Designing a minibinder against a DUF3887 domain-containing protein

The target is a DUF3887 domain-containing protein from Weeksellaceae, and the sequence used here may be a single domain of it.

Target sequence: MKQLLVFVFITMFGAFTFAQSQEALGRECIYHLFQKQDYKKVTSYFSEDFKKKLPEDKLAQTDQLLQALGEYKGIVEVNKDDKELYYYYVRFENQSMDVVIGFDKDNKISGLALKSEHKEFKSKK

Its site combines a helical surface with neighbouring strands, where hydrophobic side chains are mixed with lysines and glutamines. The binder is a 91-residue miniprotein.

Starting binder: QQQQLEEIKKLIRKELIKASPPDLSFGLGDDFDDDGEEELEAFAAFVDFVAEQVQENADNEEEILQIIREEIKLYKYFRRLRRLFRRLQRQ

Computed backbone of the complex, before any changes:
Amino acid sequence: MKQLLVFVFITMFGAFTFAQSQEALGRECIYHLFQKQDYKKVTSYFSEDFKKKLPEDKLAQTDQLLQALGEYKGIVEVNKDDKELYYYYVRFENQSMDVVIGFDKDNKISGLALKSEHKEFKSKK
Amino acid sequence: QQQQLEEIKKLIRKELIKASPPDLSFGLGDDFDDDGEEELEAFAAFVDFVAEQVQENADNEEEILQIIREEIKLYKYFRRLRRLFRRLQRQ
């Protein structure tokens, strides 16, 4: 009884900590898009409606643009605006860009943008 | 020759990204232009067009860069006009 309750408690906490946030899903999408250029994996994060707008073959058309940006270096910071959009400030070898990601109610990506102008947010440390 | 064409295209892409990296947006609502498909097509078409101009009209590196930079100025101007017209028609 006691060992079973402790096991259930640990299992429940472990399962709860594995739930991915929208921010974490966006980080994974960015990694597969810019580091791996695995467009099939990237579109697996998309809602079905967004896949129709940006299918794998159309997303792959970004390849030449991404190569011109240079090597992906990582995400510098992440902020969320009042419309629930996530702004990832991404560093590349030759410049930095804002990658903007929106999610639907099922935590699938419903919108995506690359922006050259960096949006400033108030830092709350 | 094909190898030379690809090097010219690489240079064009590098110069354009440096001077005015394209902004792309898909499905983010009214605050964004939702112009990602159009911008990708324009990017590819620009690179092809300018590569052709370079091959037809440039005999050295200085002339190549001059053509690229002049065409980039026009590209930026027309992109600003397209975005302005799109925003005005939403109002």

At the start, binder helices 1 and 2 lie against the target's helical surface. Between them in sequence, a short binder strand pairs with the backbone of target L112 and L114, flanked by loops that also reach the target.

Structures and verdicts on binding alike come from computation, not measurement. Each design is made from the best design so far and compared with it, and its substitutions carry forward only when it is predicted to bind better.

1. Does the F26→L design bind the target more tightly than the starting binder? Result: No, predicted binding is essentially unchanged. On the binder's strand, leucine rests against target F50 and L54 as phenylalanine does, and keeps the backbone hydrogen bond to target L112. An aromatic ring therefore seems dispensable here. F26 stays.

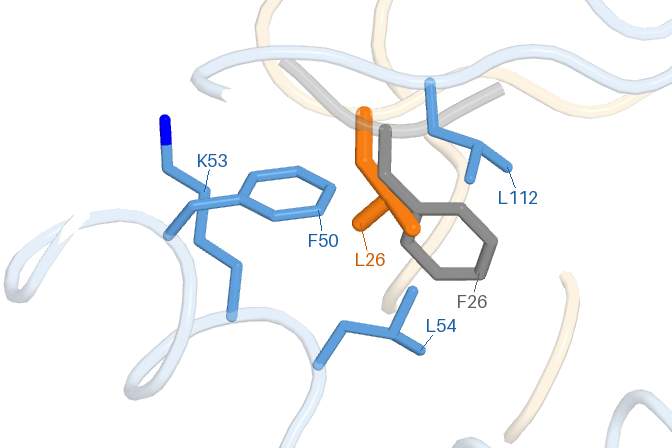
F26→L with the old side chain in gray, the new one in orange, and target F50, K53, L54 and L112 in blue. The close-ups each come from a single predicted structure, whose polar contacts are dashed; only those that persist from model to model count as bonds in the text.

2. With F26→M, G27→E and D34→P, is binding tightened or loosened? Result: Greatly loosened, by the look of the prediction. Methionine trades target F50 for side-chain contact with target L112, while the new glutamate next door lies against target F50 and K53. Proline removes the loop's salt bridge to target K53, and binder D31, L28 and F32 also lose contacts. The loop may be disturbed, but no single substitution can be blamed.

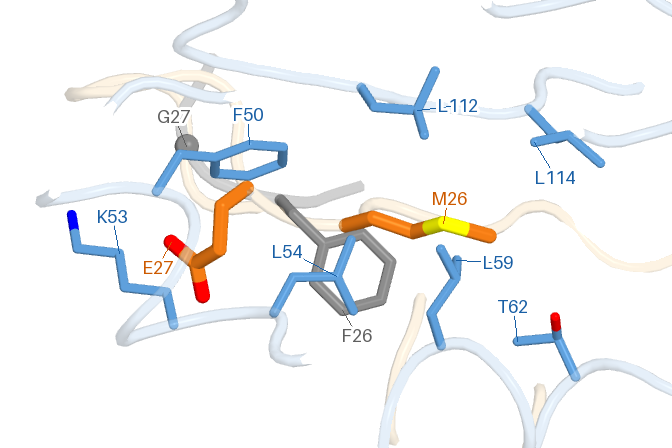
F26→M and G27→E near target F50, K53, L54 and L112.

3. Are F26→K, L28→F and E37→F a help, a hindrance, or neither? Result: Neither, really, as modelled. Lysine keeps the contacts of position 26 but brings its positive charge near target K58. Binder F28 spreads further over the target's strands, adding L85, I101 and G102, while F37 in helix 2 exchanges a salt bridge with target K58 for contact with target L54. Gains and costs may cancel.

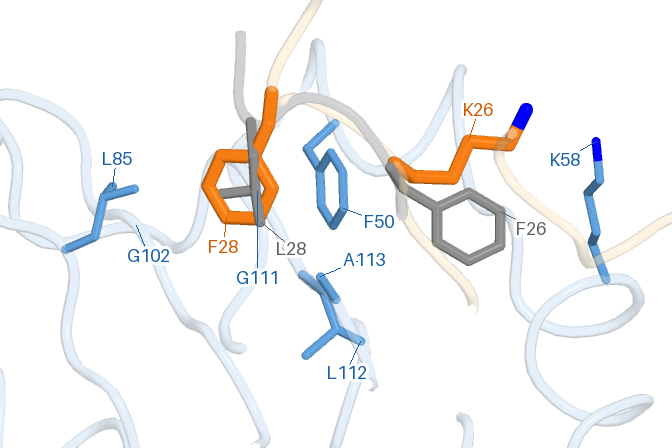
L28→F and F26→K near target F50, K58, L85, G102 and L112.

4. Is the design with I17→F, L24→M and L40→Q a gain, a loss, or neutral? Result: A predicted loss. In helix 1, F17 reaches target L69 as well as A68, and M24 preserves the strand pairing. In helix 2, glutamine replaces leucine's packing against target Q61 and T62 with hydrogen bonds to T62 and the backbone of target K58. These may be poor compensation for a nonpolar contact, though that substitution is not tested alone.

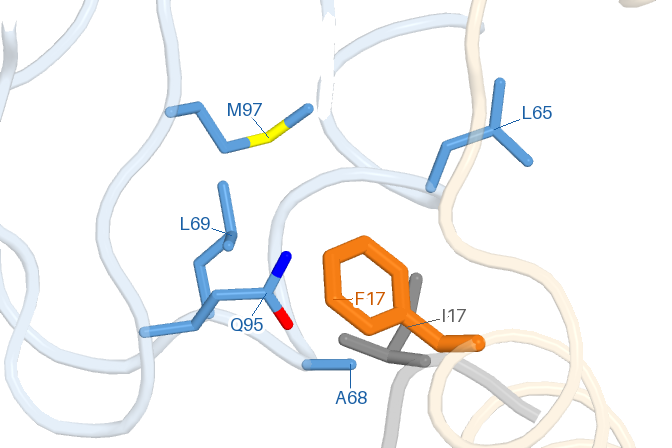
I17→F near target L65, A68 and L69.

5. Is binding better after R13→Y, P21→H and D34→E, or not? Result: Not. It is predicted to be far worse. Tyrosine in helix 1 adds target L65, and histidine leaves proline's place by target Q95 and S116 for target L65, L69 and M97. E34 keeps its charge but loses the salt bridge to target K53. The binder shifts and its L28 comes away from target V100, G111 and L112, which may outweigh the new contacts.

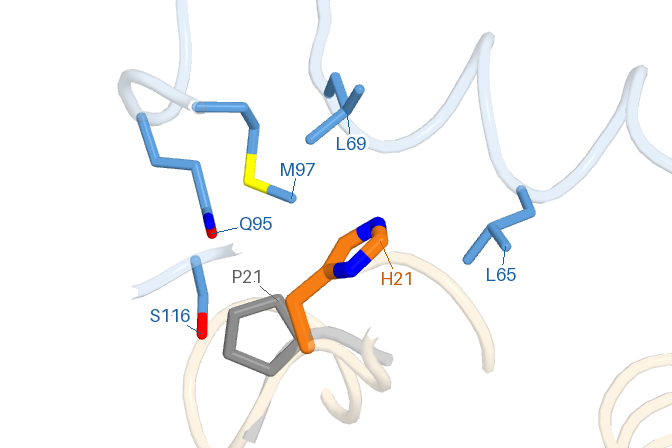
P21→H near target L65, L69, Q95, M97 and S116.

6. Does the design with I17→V, P21→Y and F32→E bind more tightly than the best design so far? Result: No, computed binding is about the same. V17 adds contacts with target L69 and Q95, including a backbone hydrogen bond to the latter. However, Y21 only grazes target S116, and E32 gives up the ring's hold on target L85, V100, A113 and K115. A benefit in helix 1 could be masking losses in the loops.

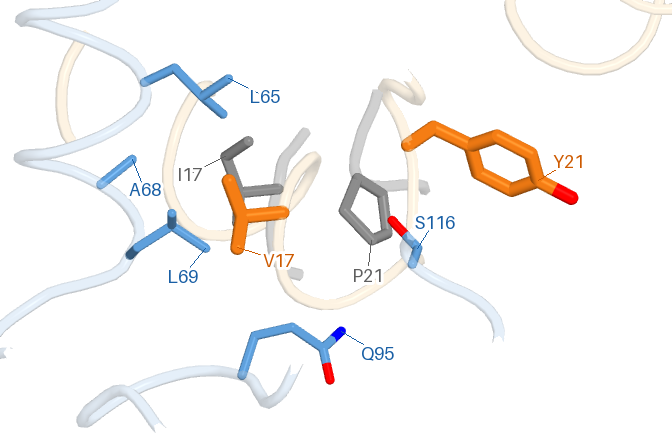
I17→V and P21→Y near target A68, L69, Q95 and S116.

7. With L24→M, F26→L and L28→Y, is binding tightened or loosened? Result: Loosened, according to the prediction. Both strand substitutions keep their backbone pairing, and M24 adds target L65. Tyrosine abandons leucine's patch on target V100, G111, L112 and A113 for target D49, K53 and S110. Since F26→L alone is neutral, leaving this nonpolar patch is a plausible cause, although M24 may contribute.

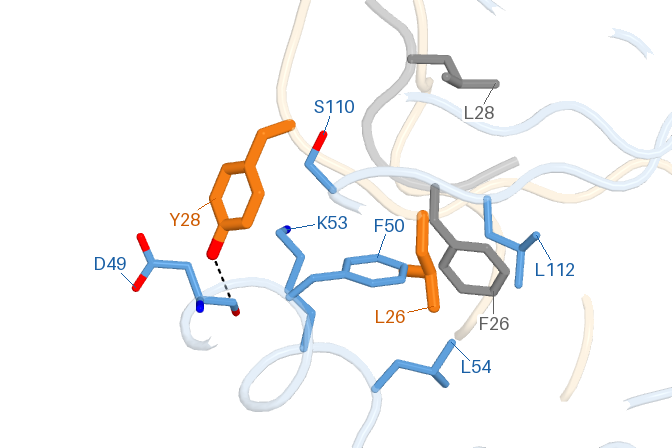
L28→Y and F26→L, with the old binder laid onto the new pose, near target D49, F50, K53 and S110.

8. What is the verdict on E37→L: a help, a hindrance, or neither? Result: A predicted help. This helix 2 position loses its salt bridge to target K58 but still lies against that lysine, whose long hydrocarbon stem may suit leucine. Elsewhere, binder I17 gains target L65, while binder D23 and D34 lose polar links to target S116 and K53, respectively, so the contacts explain the gain only partly. E37→L is carried forward.

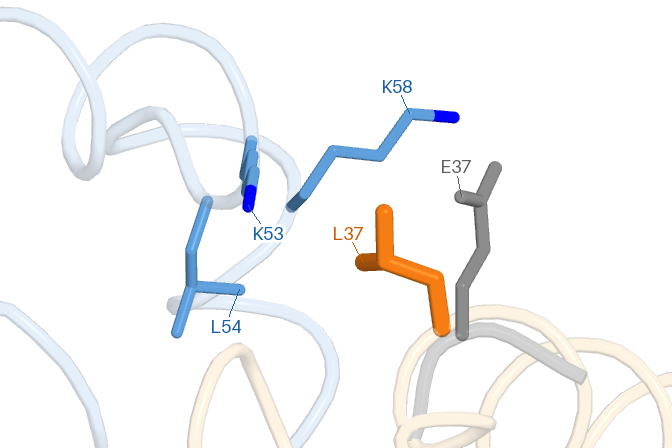
E37→L near target K53, L54 and K58.

9. Does E41→Q count as a gain, a loss, or neutral? Result: Neutral, as computed. In the best design so far, E41 of helix 2 forms a salt bridge with target K58, whereas glutamine merely brushes target Q61. The bridge may be worth little, or the restored hydrogen bonds from binder D23 to target S116 may make up for it. E41 stays.

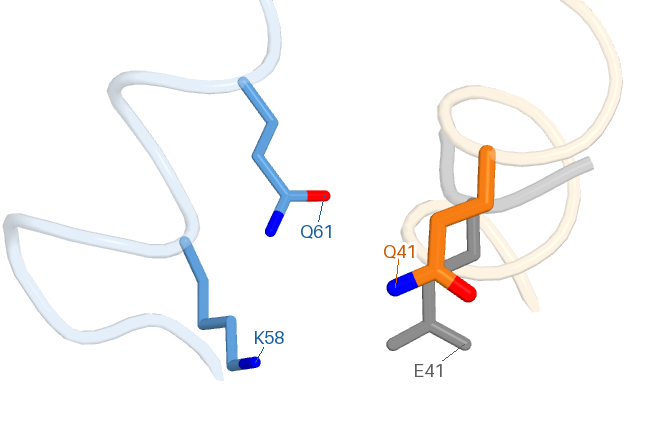
E41→Q near target K58 and Q61.

10. Is binding better after L40→R, or not? Result: Not. Predicted binding is far worse. Arginine meets the same target residues as leucine, Q61 and T62, so the partners alone do not explain the drop. A likely cost is pressing a long, charged side chain against the target helix, away from water. That also fits the loss in the design containing polar Q40.

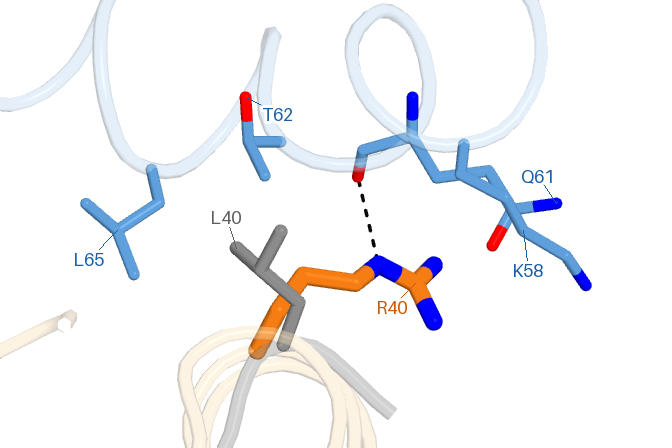
L40→R near target K58, Q61, T62 and L65.

11. Does the design with F26→K, E41→R and F43→L bind more tightly than the best design so far? Result: No; modelled binding is much weaker. K26 keeps target F50 but trades target L54 for K53. R41 loses the salt bridge to target K58, and the smaller L43 in helix 2 scarcely reaches target L65. Added positive charge near target lysines may combine with poorer packing, though K26 is tolerated in design 3.

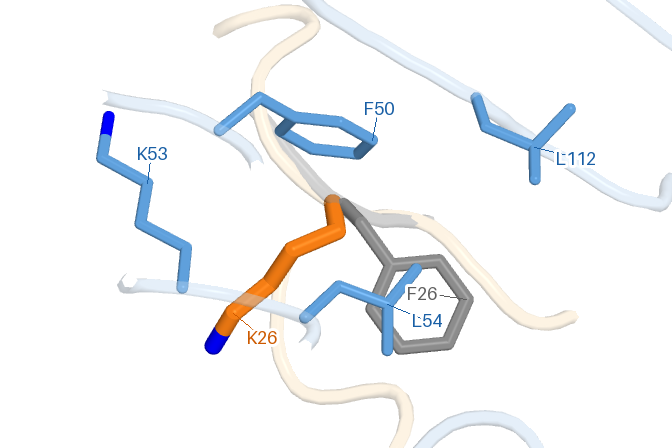
F26→K near target F50, K53, L54 and L112.

12. With R13→V, D23→R and G27→S, is binding tightened or loosened? Result: Sharply loosened, in the model. Valine still touches target Q64 but loses arginine's hydrogen bond to it. Reversing the charge at loop position 23 removes a salt bridge to target K115. Serine makes little contact itself, yet neighbouring L28 moves off target V100, G111 and L112 toward D49 and F50. Any of these could contribute.

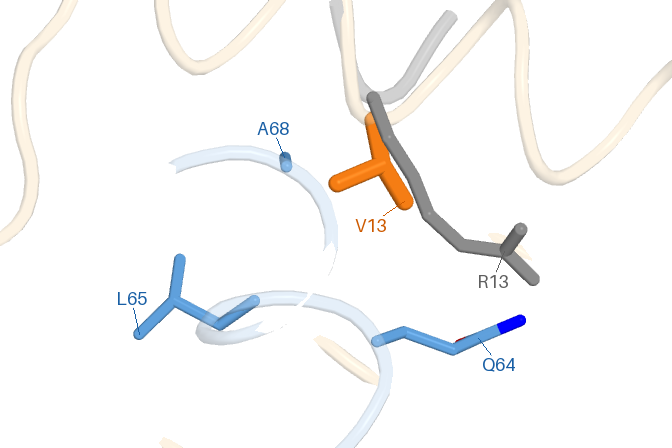
R13→V near target Q64, L65 and A68.

13. Are L24→K, F26→I and L37→Q a help, a hindrance, or neither? Result: A severe hindrance, by prediction. Beforehand, binder L24 lies against target L65, F26 against target F50 and L54, and L37 against target K58. The altered binder cannot be placed reliably on the target, so there are no new contacts to interpret. Losing hydrophobic character in both the strand and helix 2 is one possible cause.

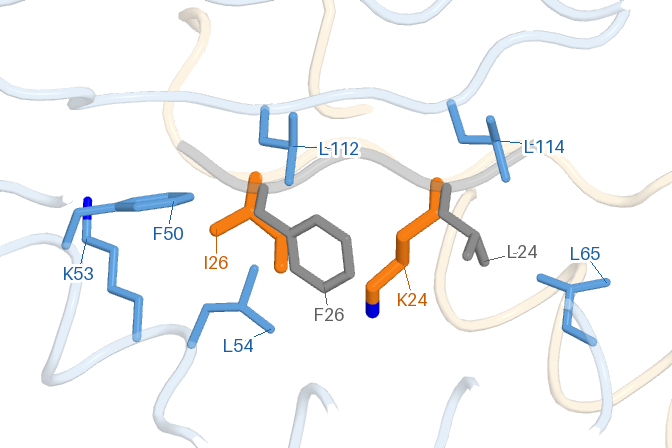
F26→I and L24→K, shown with target F50, L54, L65, L112 and L114.

14. Is the design with P22→A, F26→Y and L40→F a gain, a loss, or neutral? Result: A large predicted loss. Alanine gives up the loop proline's contacts with target L65, L69 and M97 and its backbone hydrogen bond to target S116. Y26 loses target F50, and F40 loses target Q61. All three positions have thinner contact despite two larger side chains, and their shares of the loss cannot be separated.

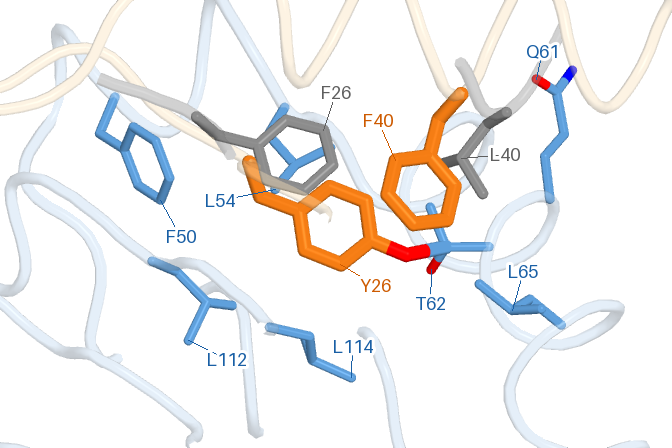
F26→Y and L40→F near target F50, L54, Q61 and T62.

15. Is binding better after L28→W, or not? Result: Not. It is expected to be worse. Tryptophan keeps leucine's partners and adds target L85 and I101, but binder D23 and D31 lose their salt bridges to target K115 and K83. Fitting in this large ring may unsettle the loops, so touching more of the target need not pay.

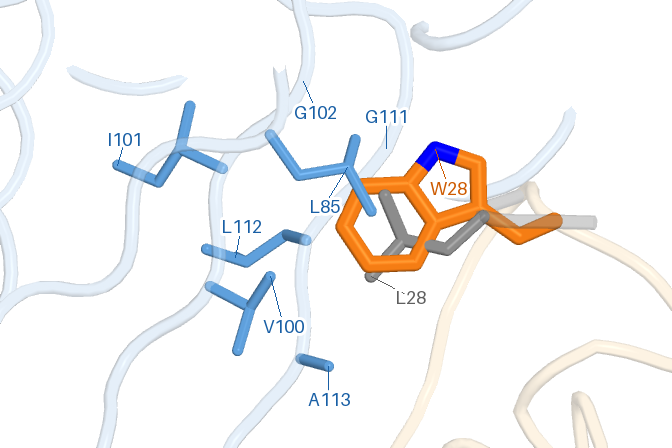
L28→W near target L85, V100, I101, L112 and A113.

16. Does the design with L24→I, F32→H and F43→I bind more tightly than the best design so far? Result: No, predicted binding is essentially unchanged. I24 loses target L65 but keeps the strand pairing, while I43 still reaches that leucine. H32 stays on target L85 and exchanges target A113 for contact and a hydrogen bond with K115. These positions appear to allow some variation.

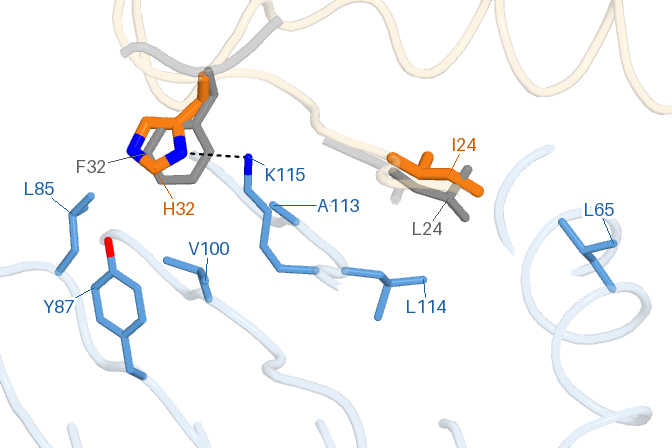
F32→H and L24→I near target L65, L85, L114 and K115.

17. With K18→R, L24→V and S25→A, is binding tightened or loosened? Result: Tightened, by the look of the prediction. In helix 1, arginine hydrogen-bonds to target N94, where lysine has no lasting partner. On the strand, V24 settles against target L114 instead of L65, and A25 against target A113. Valine's preference for strands and alanine's nonpolar methyl group may suit this pairing, but the credit belongs to the set. All three are carried forward.

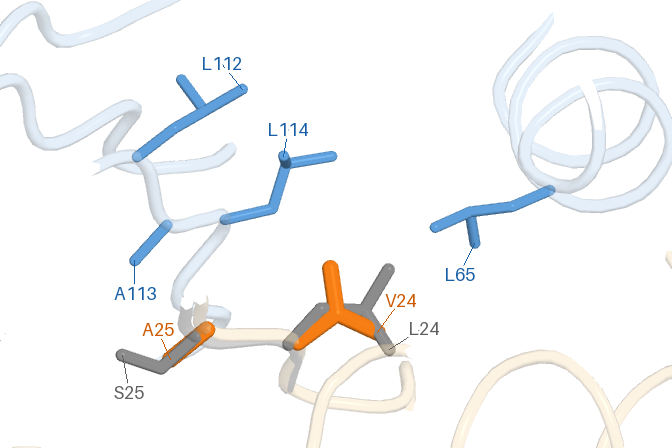
L24→V and S25→A near target L65, L112, A113 and L114.

18. What is the verdict on I17→V, D31→E and Q53→L: a help, a hindrance, or neither? Result: A help, as computed. V17 keeps target A68 and L69 and the backbone hydrogen bond to target Q95. It lets go of target N94, against which binder R18 now rests. E31 preserves the salt bridge to target K83, and L53 in helix 2, like the glutamine it replaces, has no persistent target partner. These small differences do not clearly explain the gain. All three are carried forward.

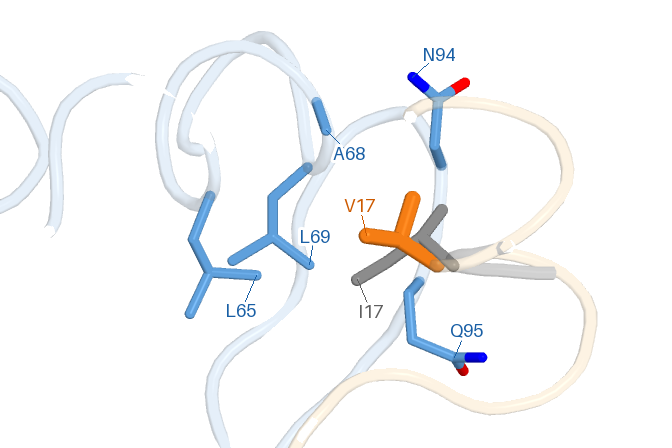
I17→V near target A68, L69, N94 and Q95.

19. Is the design with K14→N, P22→F and F26→I a gain, a loss, or neutral? Result: A large loss in predicted binding. F22 and I26 keep their predecessors' partners, but N14 loses target N94. Nearby in helix 1, V17 loses target L69 and its hydrogen bond to Q95, and R18 its hydrogen bond to target N94. The helix seems less well seated, though which substitution causes this is unresolved.

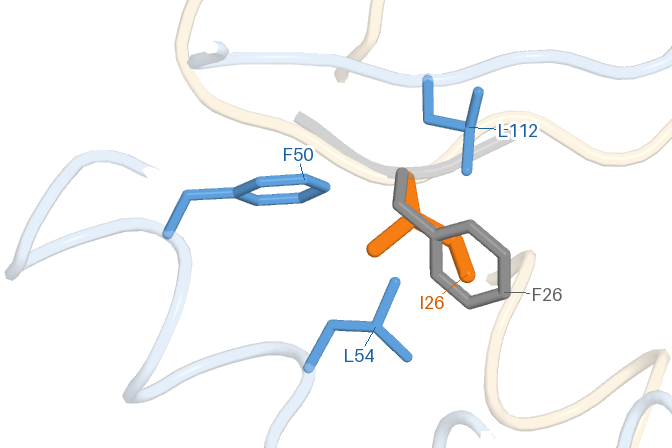
F26→I near target F50, L54 and L112.

The best design overall is design 18, which carries I17→V, K18→R, L24→V, S25→A, D31→E, E37→L and Q53→L. It is predicted to bind far better than the starting binder, and its interface is modelled with confidence.

Final binder: QQQQLEEIKKLIRKELVRASPPDVAFGLGDEFDDDGLEELEAFAAFVDFVAELVQENADNEEEILQIIREEIKLYKYFRRLRRLFRRLQRQ

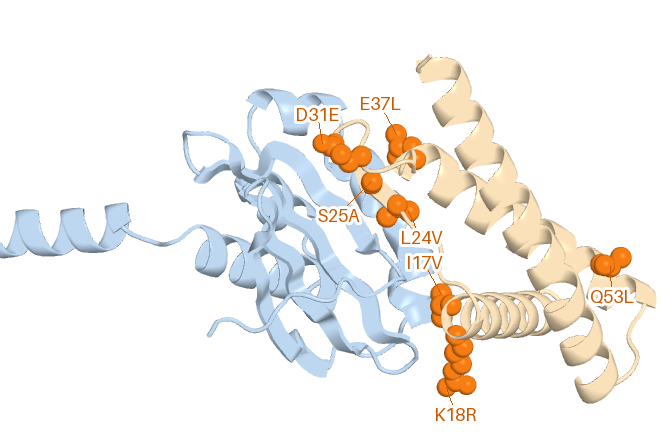
The whole final complex, with the target in pale blue, the binder in pale orange, and side chains that differ from the start as orange spheres.

What does this target want from a binder? The predictions favor a short strand paired with target L112 and L114, carrying compact nonpolar residues at binder positions 24 and 25 and phenylalanine or leucine at 26 against target F50 and L54. In the loops, they favor keeping P21 and P22, leucine at 28 on the patch around target V100, and acidic residues at 23 and 31 facing target K115 and K83.

In helix 2, they favor leucine at 40 against target Q61, T62 and L65, and leucine over glutamate at 37, both supported by single substitutions. In helix 1, they favor V17 by target A68 and L69, with K14 and R18 reaching target N94, although this, like much of the strand and loop advice, rests on grouped substitutions. Binder positions 32, 41 and 43 appear to have some latitude.

The predictions argue most directly against arginine at 40 and tryptophan at 28. More tentatively, they disfavor replacing P22, drawing residue 28 off its patch, and accumulating positive charge opposite the target's lysines.